Designing a minibinder for a Dysgonomonas DUF4468 protein

The target is a DUF4468 domain-containing protein from Dysgonomonas.

Target sequence: MKKLTILILLVTASIASKSQSDLPYKALSAFSNDTTAFLRYNFKTRADCYKGKKVADVLKDLQLTPKMFISEPSTRVNKYAGICIYVSNTTMLDILQYPGRKTQSIYIYWPDLMDDTEKTKLRRTYDNGGAWIQQYYDFFKNMIVGEVKY

Starting binder: MSEKQKERFEALKRRLKKVAPYYPPEEGEKALQAMEKIENNGELTDEVLEKIRKVVNYLEEQVDEKEE

A model of the two together, with the target as the first chain:
Amino acid sequence: MKKLTILILLVTASIASKSQSDLPYKALSAFSNDTTAFLRYNFKTRADCYKGKKVADVLKDLQLTPKMFISEPSTRVNKYAGICIYVSNTTMLDILQYPGRKTQSIYIYWPDLMDDTEKTKLRRTYDNGGAWIQQYYDFFKNMIVGEVKY
Amino acid sequence: MSEKQKERFEALKRRLKKVAPYYPPEEGEKALQAMEKIENNGELTDEVLEKIRKVVNYLEEQVDEKEE
Repeated sequence: MKKLTILILLVTASIASKSQSDLPYKALSAFSNDTTAFLRYNFKTRADCYKGKKVADVLKDLQLTPKMFISEPSTRVNKYAGICIYVSNTTMLDILQYPGRKTQSIYIYWPDLMDDTEKTKLRRTYDNGGAWIQQYYDFFKNMIVGEVKY
Repeated sequence: MSEKQKERFEALKRRLKKVAPYYPPEEGEKALQAMEKIENNGELTDEVLEKIRKVVNYLEEQVDEKEE
């Protein structure tokens, strides 16, 4: 019993330690261009691979052009939890008009809530309806990923 | 639809009405019409409320319409 219990624990720990963080990236072509399956595998099933990485590492693997982002809010004043990046043509008005519509998007959450002052300043300076622009990529690219969700 | 969900929705609609005049009239009217359709269709879930909240937050952020 003691030896079997130790063996089971060692095998279980090994499997757990190599689970989602070891899953290989699969390109969109591996899903026959099924964007939903591509996004679900890489950014839900395989999401743990991005913990502690940079936003640029997530976007490098995305293969779909970011179209828009919206901030993920928090309950803390002047803090935000992350961003939601849309890869389909989705406007802020579309979200209100079709709130039940399944959208093609990924969530990137920070390890800890982040101050939103500089993000807000950037938004007021360059924003056009939330549209994704190079200035947003440059702003986020080196930020550390806490969690990716789909 | 719970009473709490309805109260959250009405609060969000009031916030949208406050911020809408800072945007082109056509866009503001479309946004308010979308809110009315959500209310009339009775599909007011926590997921929908959160989506509305994120959009209203975005719109308010752009205009610096903070009290005090």

Every structure and binding effect described here is computed rather than measured.

What does the replacement D64K do in the binder's third helix?

Result: Predicted binding is reduced. Like the aspartate, the lysine only grazes target Arg124, and binder Glu61 loses its hydrogen bond to target Thr120. A positive charge near arginine may be unfavorable in this pose.

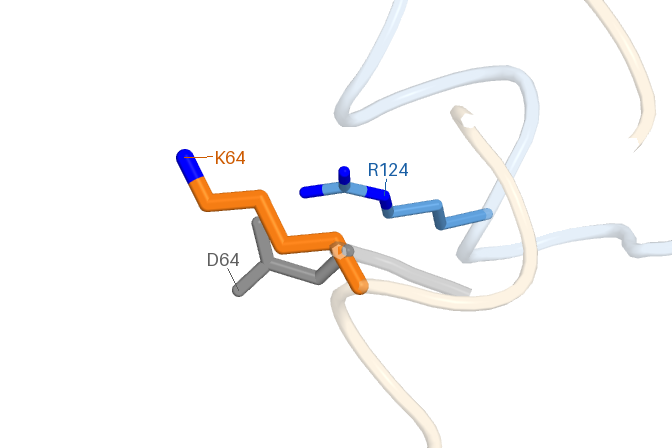
D64K beside target Arg124, with the old side chain gray, the new one orange and target residues blue. Each close-up shows one of several predicted models, with close polar atoms joined by dashes; the text counts only contacts that most of the models share.

How does a candidate with I38L, V48F and Q62G fare?

Result: It is far inferior by the score, and no reliable pose emerges. In the working design, still the starting binder, Ile38 and Val48 rest on target Pro99, while Gln62 hydrogen-bonds to the backbone of target Arg123. Disturbing either site could be responsible.

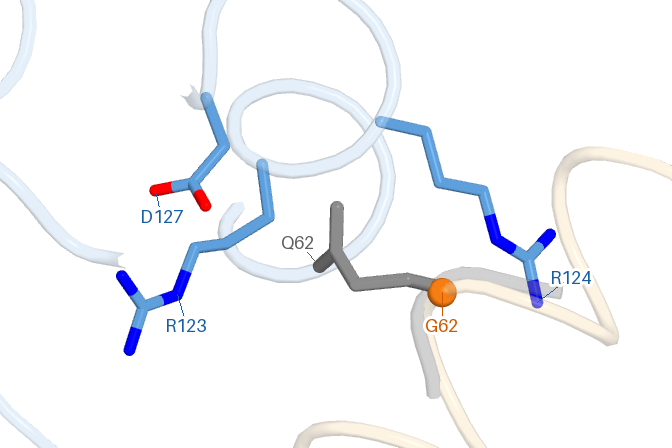
Q62G laid onto the earlier pose, with target Arg123, Arg124 and Asp127.

What follows from N57L in the third helix?

Result: This replacement is expected to reduce affinity. Leucine packs against target Pro73, which asparagine hardly reached, but binder Tyr58 loses its hydrogen bond to the backbone of target Gly130. The added packing apparently cannot compensate.

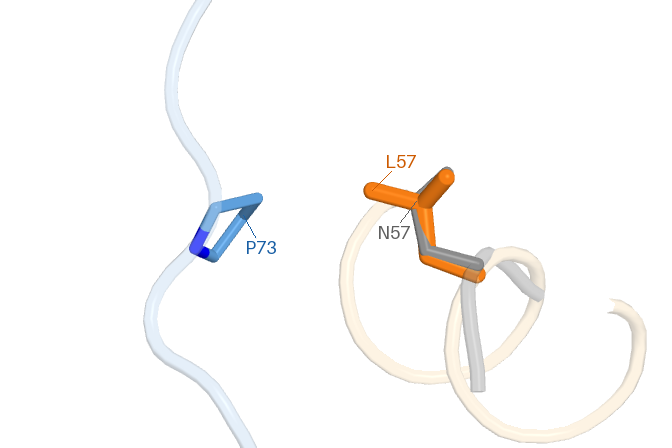
N57L beside target Pro73.

What happens with I38V, R53Y and E61Q together?

Result: Predicted binding is greatly reduced, leaving no dependable model of the complex. The replacements alter binder residues that touched target Pro99, Pro73 and Lys119, respectively, and their effects cannot be separated here.

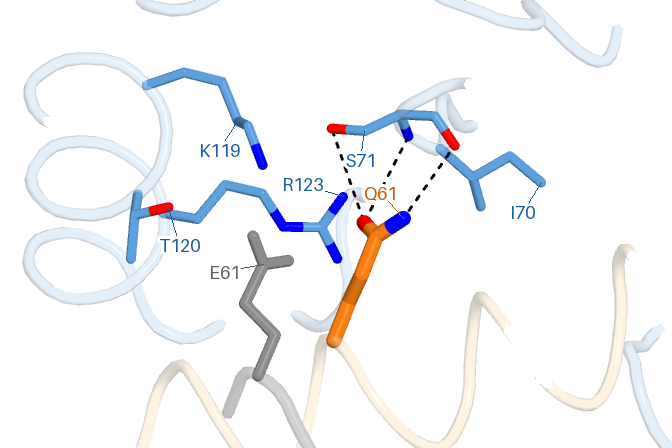
E61Q with target Ile70, Ser71, Lys119, Thr120 and Arg123.

What does E61I do alone?

Result: It is predicted to destabilize the complex severely, and the pose becomes uncertain. Binder Glu61 formed a salt bridge with target Lys119 and a hydrogen bond with Thr120. Isoleucine's nonpolar side chain can supply neither, which probably explains the loss.

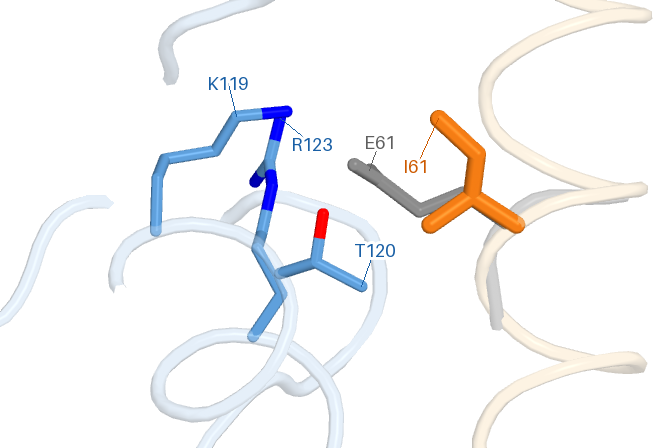
E61I laid onto the earlier pose, with target Lys119, Thr120 and Arg123.

And E61Q alone?

Result: Predicted binding is reduced. The pose shifts, and glutamine hydrogen-bonds to the backbone of target Ser71, giving up the Lys119 salt bridge. Since glutamine resembles glutamate but is neutral, the charge itself appears to matter.

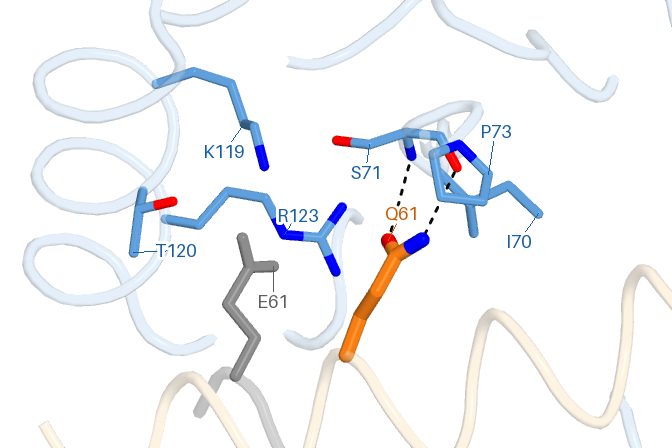
E61Q with target Ile70, Ser71, Pro73, Lys119, Thr120 and Arg123.

What comes of pairing I52V with Q62K?

Result: Predicted binding is essentially unchanged, so the working design stays. The smaller valine still packs against target Leu96. Lysine trades glutamine's hydrogen bond to the target Arg123 backbone for a salt bridge with Asp127, perhaps an even exchange.

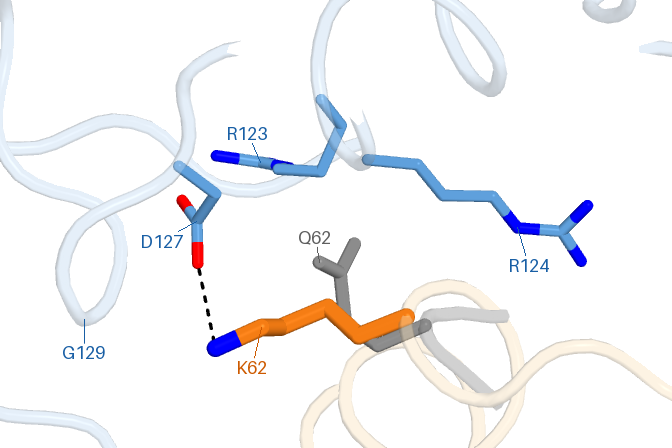
Q62K with target Arg123, Arg124, Asp127 and Gly129.

How about I38M with Q62N?

Result: This candidate is much inferior by the score, with no trustworthy pose. Methionine could fit target Pro99 differently from isoleucine, and asparagine may be too short to reach target Arg123, but neither replacement is isolated.

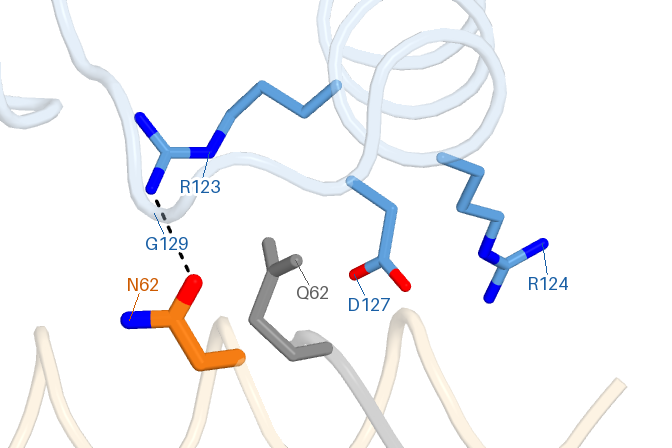
Q62N with target Arg123, Arg124, Asp127 and Gly129.

What does A31F do in the binder's second helix?

Result: It is expected to enhance affinity greatly, and becomes the working design. Alanine only brushed target Leu93 and Leu96, whereas phenylalanine packs against Met92 and Leu93, probably covering hydrophobic surface left exposed before. The pose shifts too: binder Ile38 moves from target Pro99 to Leu96, and binder Glu50 and Lys51 gain hydrogen bonds to target Tyr107 and the Arg101 backbone, respectively.

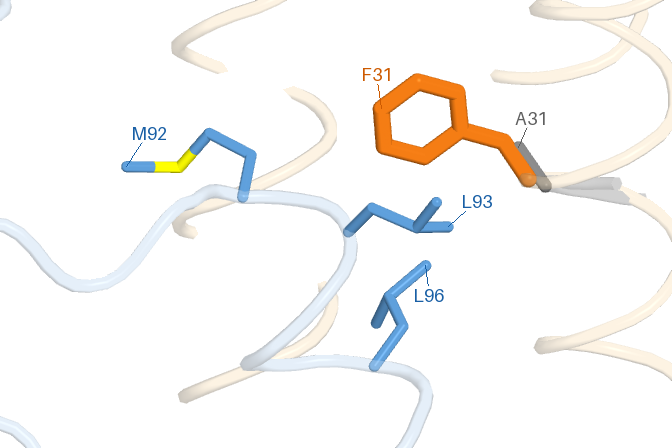
A31F with target Met92, Leu93 and Leu96, the old binder laid onto the new pose.

What happens when P21K, Y58W and D64K are added?

Result: Predicted binding is improved, and all three join the working design. Tryptophan keeps tyrosine's packing on target Ile70 and Met92, loses Met68, and adds packing and a hydrogen bond at the Gly129 backbone. Binder Lys21, like the proline, has no lasting target contact, while Lys64 loses a backbone hydrogen bond to target Arg124. The larger ring is a plausible contributor, though untested alone.

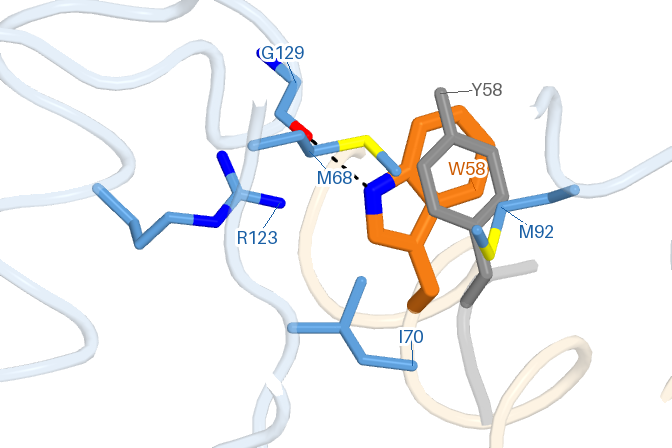
Y58W with target Met68, Ile70, Met92, Arg123 and Gly129.

What is the effect of E61D?

Result: The candidate is about level by the score and is not kept. Binder Glu61 by now hydrogen-bonds to target Ser71 and forms salt bridges with Lys119 and Arg123. Aspartate preserves these, suggesting that charge matters more than length.

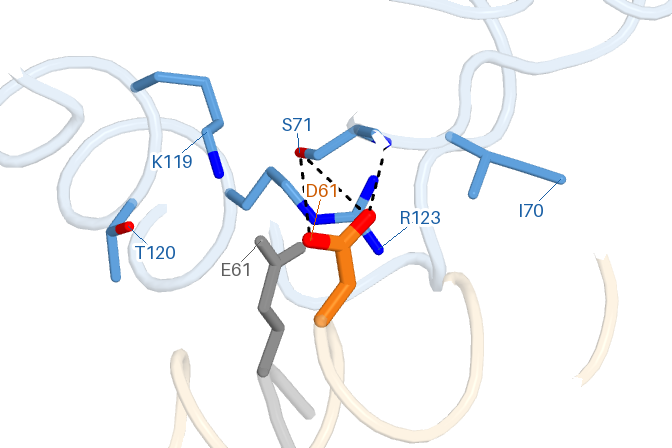
E61D with target Ile70, Ser71, Lys119, Thr120 and Arg123.

How do W58F, E61I and Q62K fare together?

Result: They are predicted to destabilize the complex markedly, and the binder adopts a different pose. Phenylalanine retains only target Met92, isoleucine has no lasting contact, and lysine pairs with target Glu72 where glutamine bonded to Arg123. Losing the acid at binder position 61 likely contributes, given the earlier E61I result.

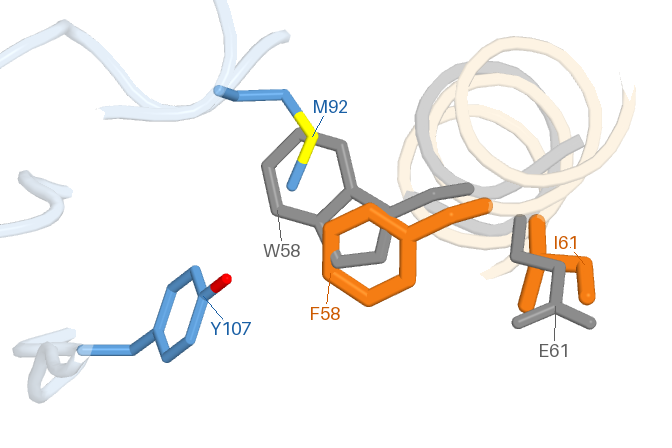
W58F and E61I with target Met92 and Tyr107, the old binder laid onto the new pose.

What about I52L, K54Y and E61Y?

Result: Expected affinity falls sharply, and no pose is credible. Binder Ile52 touched target Leu96, while Lys54 and Glu61 made salt bridges that tyrosines cannot reproduce. Lost charge or added bulk could be responsible.

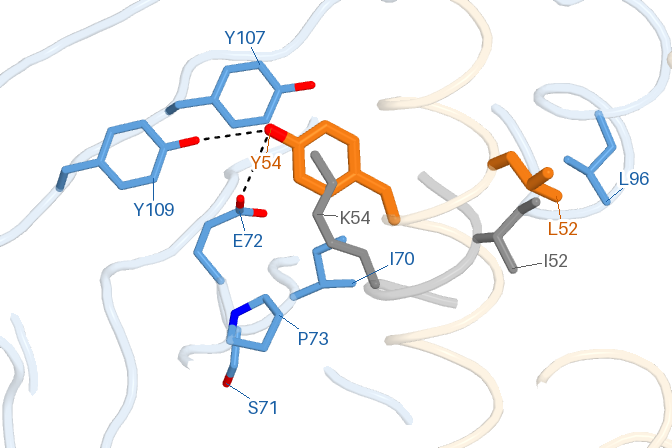
K54Y and I52L with target Ile70, Ser71, Glu72, Pro73, Leu96, Tyr107 and Tyr109.

What does E27T do in the second helix?

Result: Predicted binding is about the same, and the replacement is dropped. Neither side chain contacts the target consistently. Binder Lys51 stops packing on target Pro99, at no apparent cost.

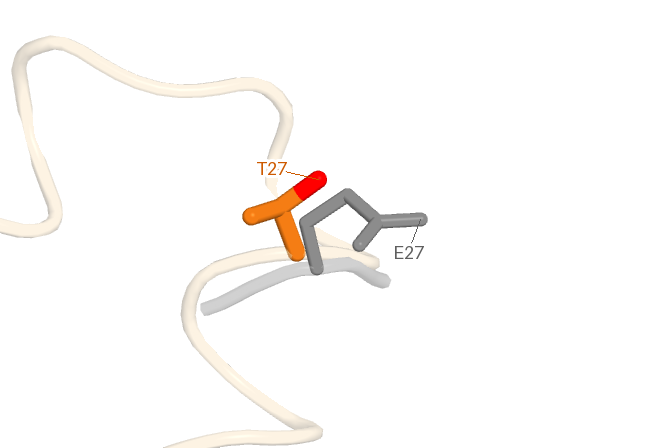
E27T, with no target residue close enough to be drawn.

What follows from L44V with K54L?

Result: The pair is predicted to stabilize the complex and is carried forward. Binder position 44, in a loop, has no regular target contact before or after. Leu54 gives up lysine's salt bridge to target Glu72 and hydrogen bond to Tyr107, and packs against the strand residues Ile70, Cys84 and Tyr86. Binder Asn57 now hydrogen-bonds to target Glu72. Leucine probably suits this hydrophobic patch, although the replacements are only tested together.

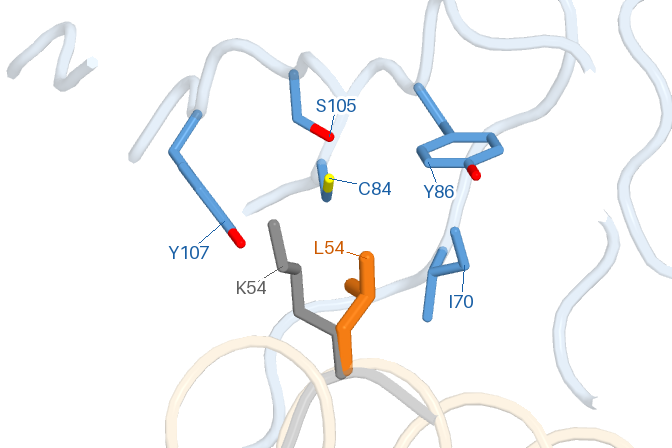
K54L with target Ile70, Cys84, Tyr86, Ser105 and Tyr107, the old binder laid onto the new pose.

How does the working design respond to K30M and L54H?

Result: Predicted binding is strongly reduced, and the binder's placement becomes unreliable. Binder Lys30 lay against target Leu93. Histidine's polar ring may suit the Ile70, Cys84 and Tyr86 patch less than leucine does, but the methionine could also contribute.

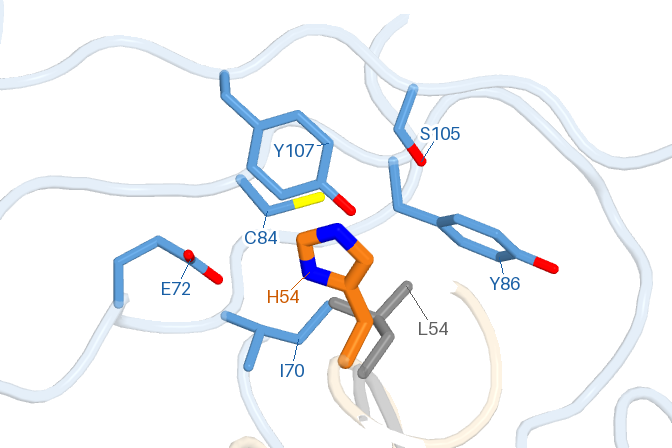
L54H laid onto the earlier pose, with target Ile70, Glu72, Cys84, Tyr86, Ser105 and Tyr107.

What do E50L and R53Y do in the third helix?

Result: They are expected to reduce affinity substantially. Leucine, like glutamate before it, scarcely reaches target Tyr107. Tyrosine packs on target Pro73 but forfeits arginine's salt bridge to Glu72. Binder Asn57 also loses its bond to Glu72, and Leu54 leaves target Cys84 and Tyr86, so the damage seems to spread to neighboring positions.

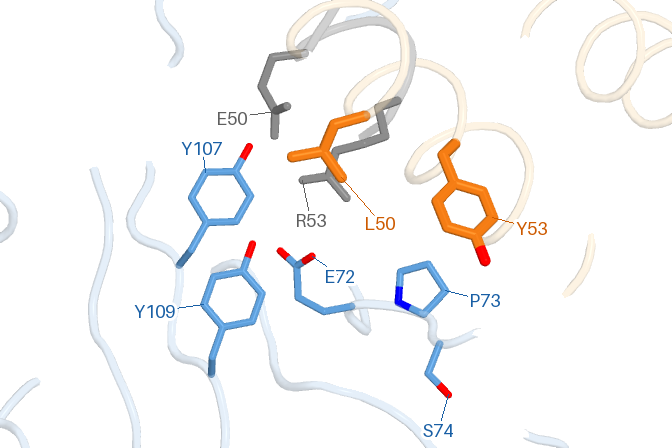
R53Y and E50L with target Glu72, Pro73, Ser74, Tyr107 and Tyr109.

The best design overall carries P21K, A31F, L44V, K54L, Y58W and D64K. Its predicted binding is far better than the starting binder's, and its interface is modelled with confidence.

Final binder: MSEKQKERFEALKRRLKKVAKYYPPEEGEKFLQAMEKIENNGEVTDEVLEKIRLVVNWLEEQVKEKEE

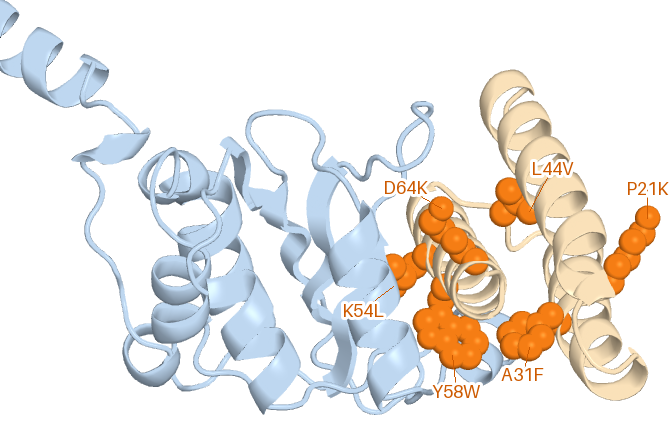
The final complex, target pale blue and binder pale orange, with side chains that differ from the start as orange spheres.

For this target, the predictions favor hydrophobic packing bordered by complementary charges. Binder Phe31, the clearest single gain, joins Ile38, Val48, Ile52 and Val55 in covering the target surface from Met92 to Pro99. Leucine at binder position 54 appears to suit target Ile70, Cys84 and Tyr86, and tryptophan at 58 reaches Ile70, Met92 and Gly129, though both arrive with other replacements.

Among polar contacts, the predictions favor glutamate or aspartate at binder position 61, facing target Lys119 and Arg123, and keeping binder Arg53 and Asn57 beside target Glu72. Binder Lys64 ends up paired with target Asp116 despite scoring worse alone at the start, so its value may depend on the pose.

The predictions argue against neutralizing binder position 61 or putting leucine at 57. More tentatively, because the evidence comes from combined replacements, they disfavor changing Ile38, placing tyrosine at 53, or putting a polar ring at 54.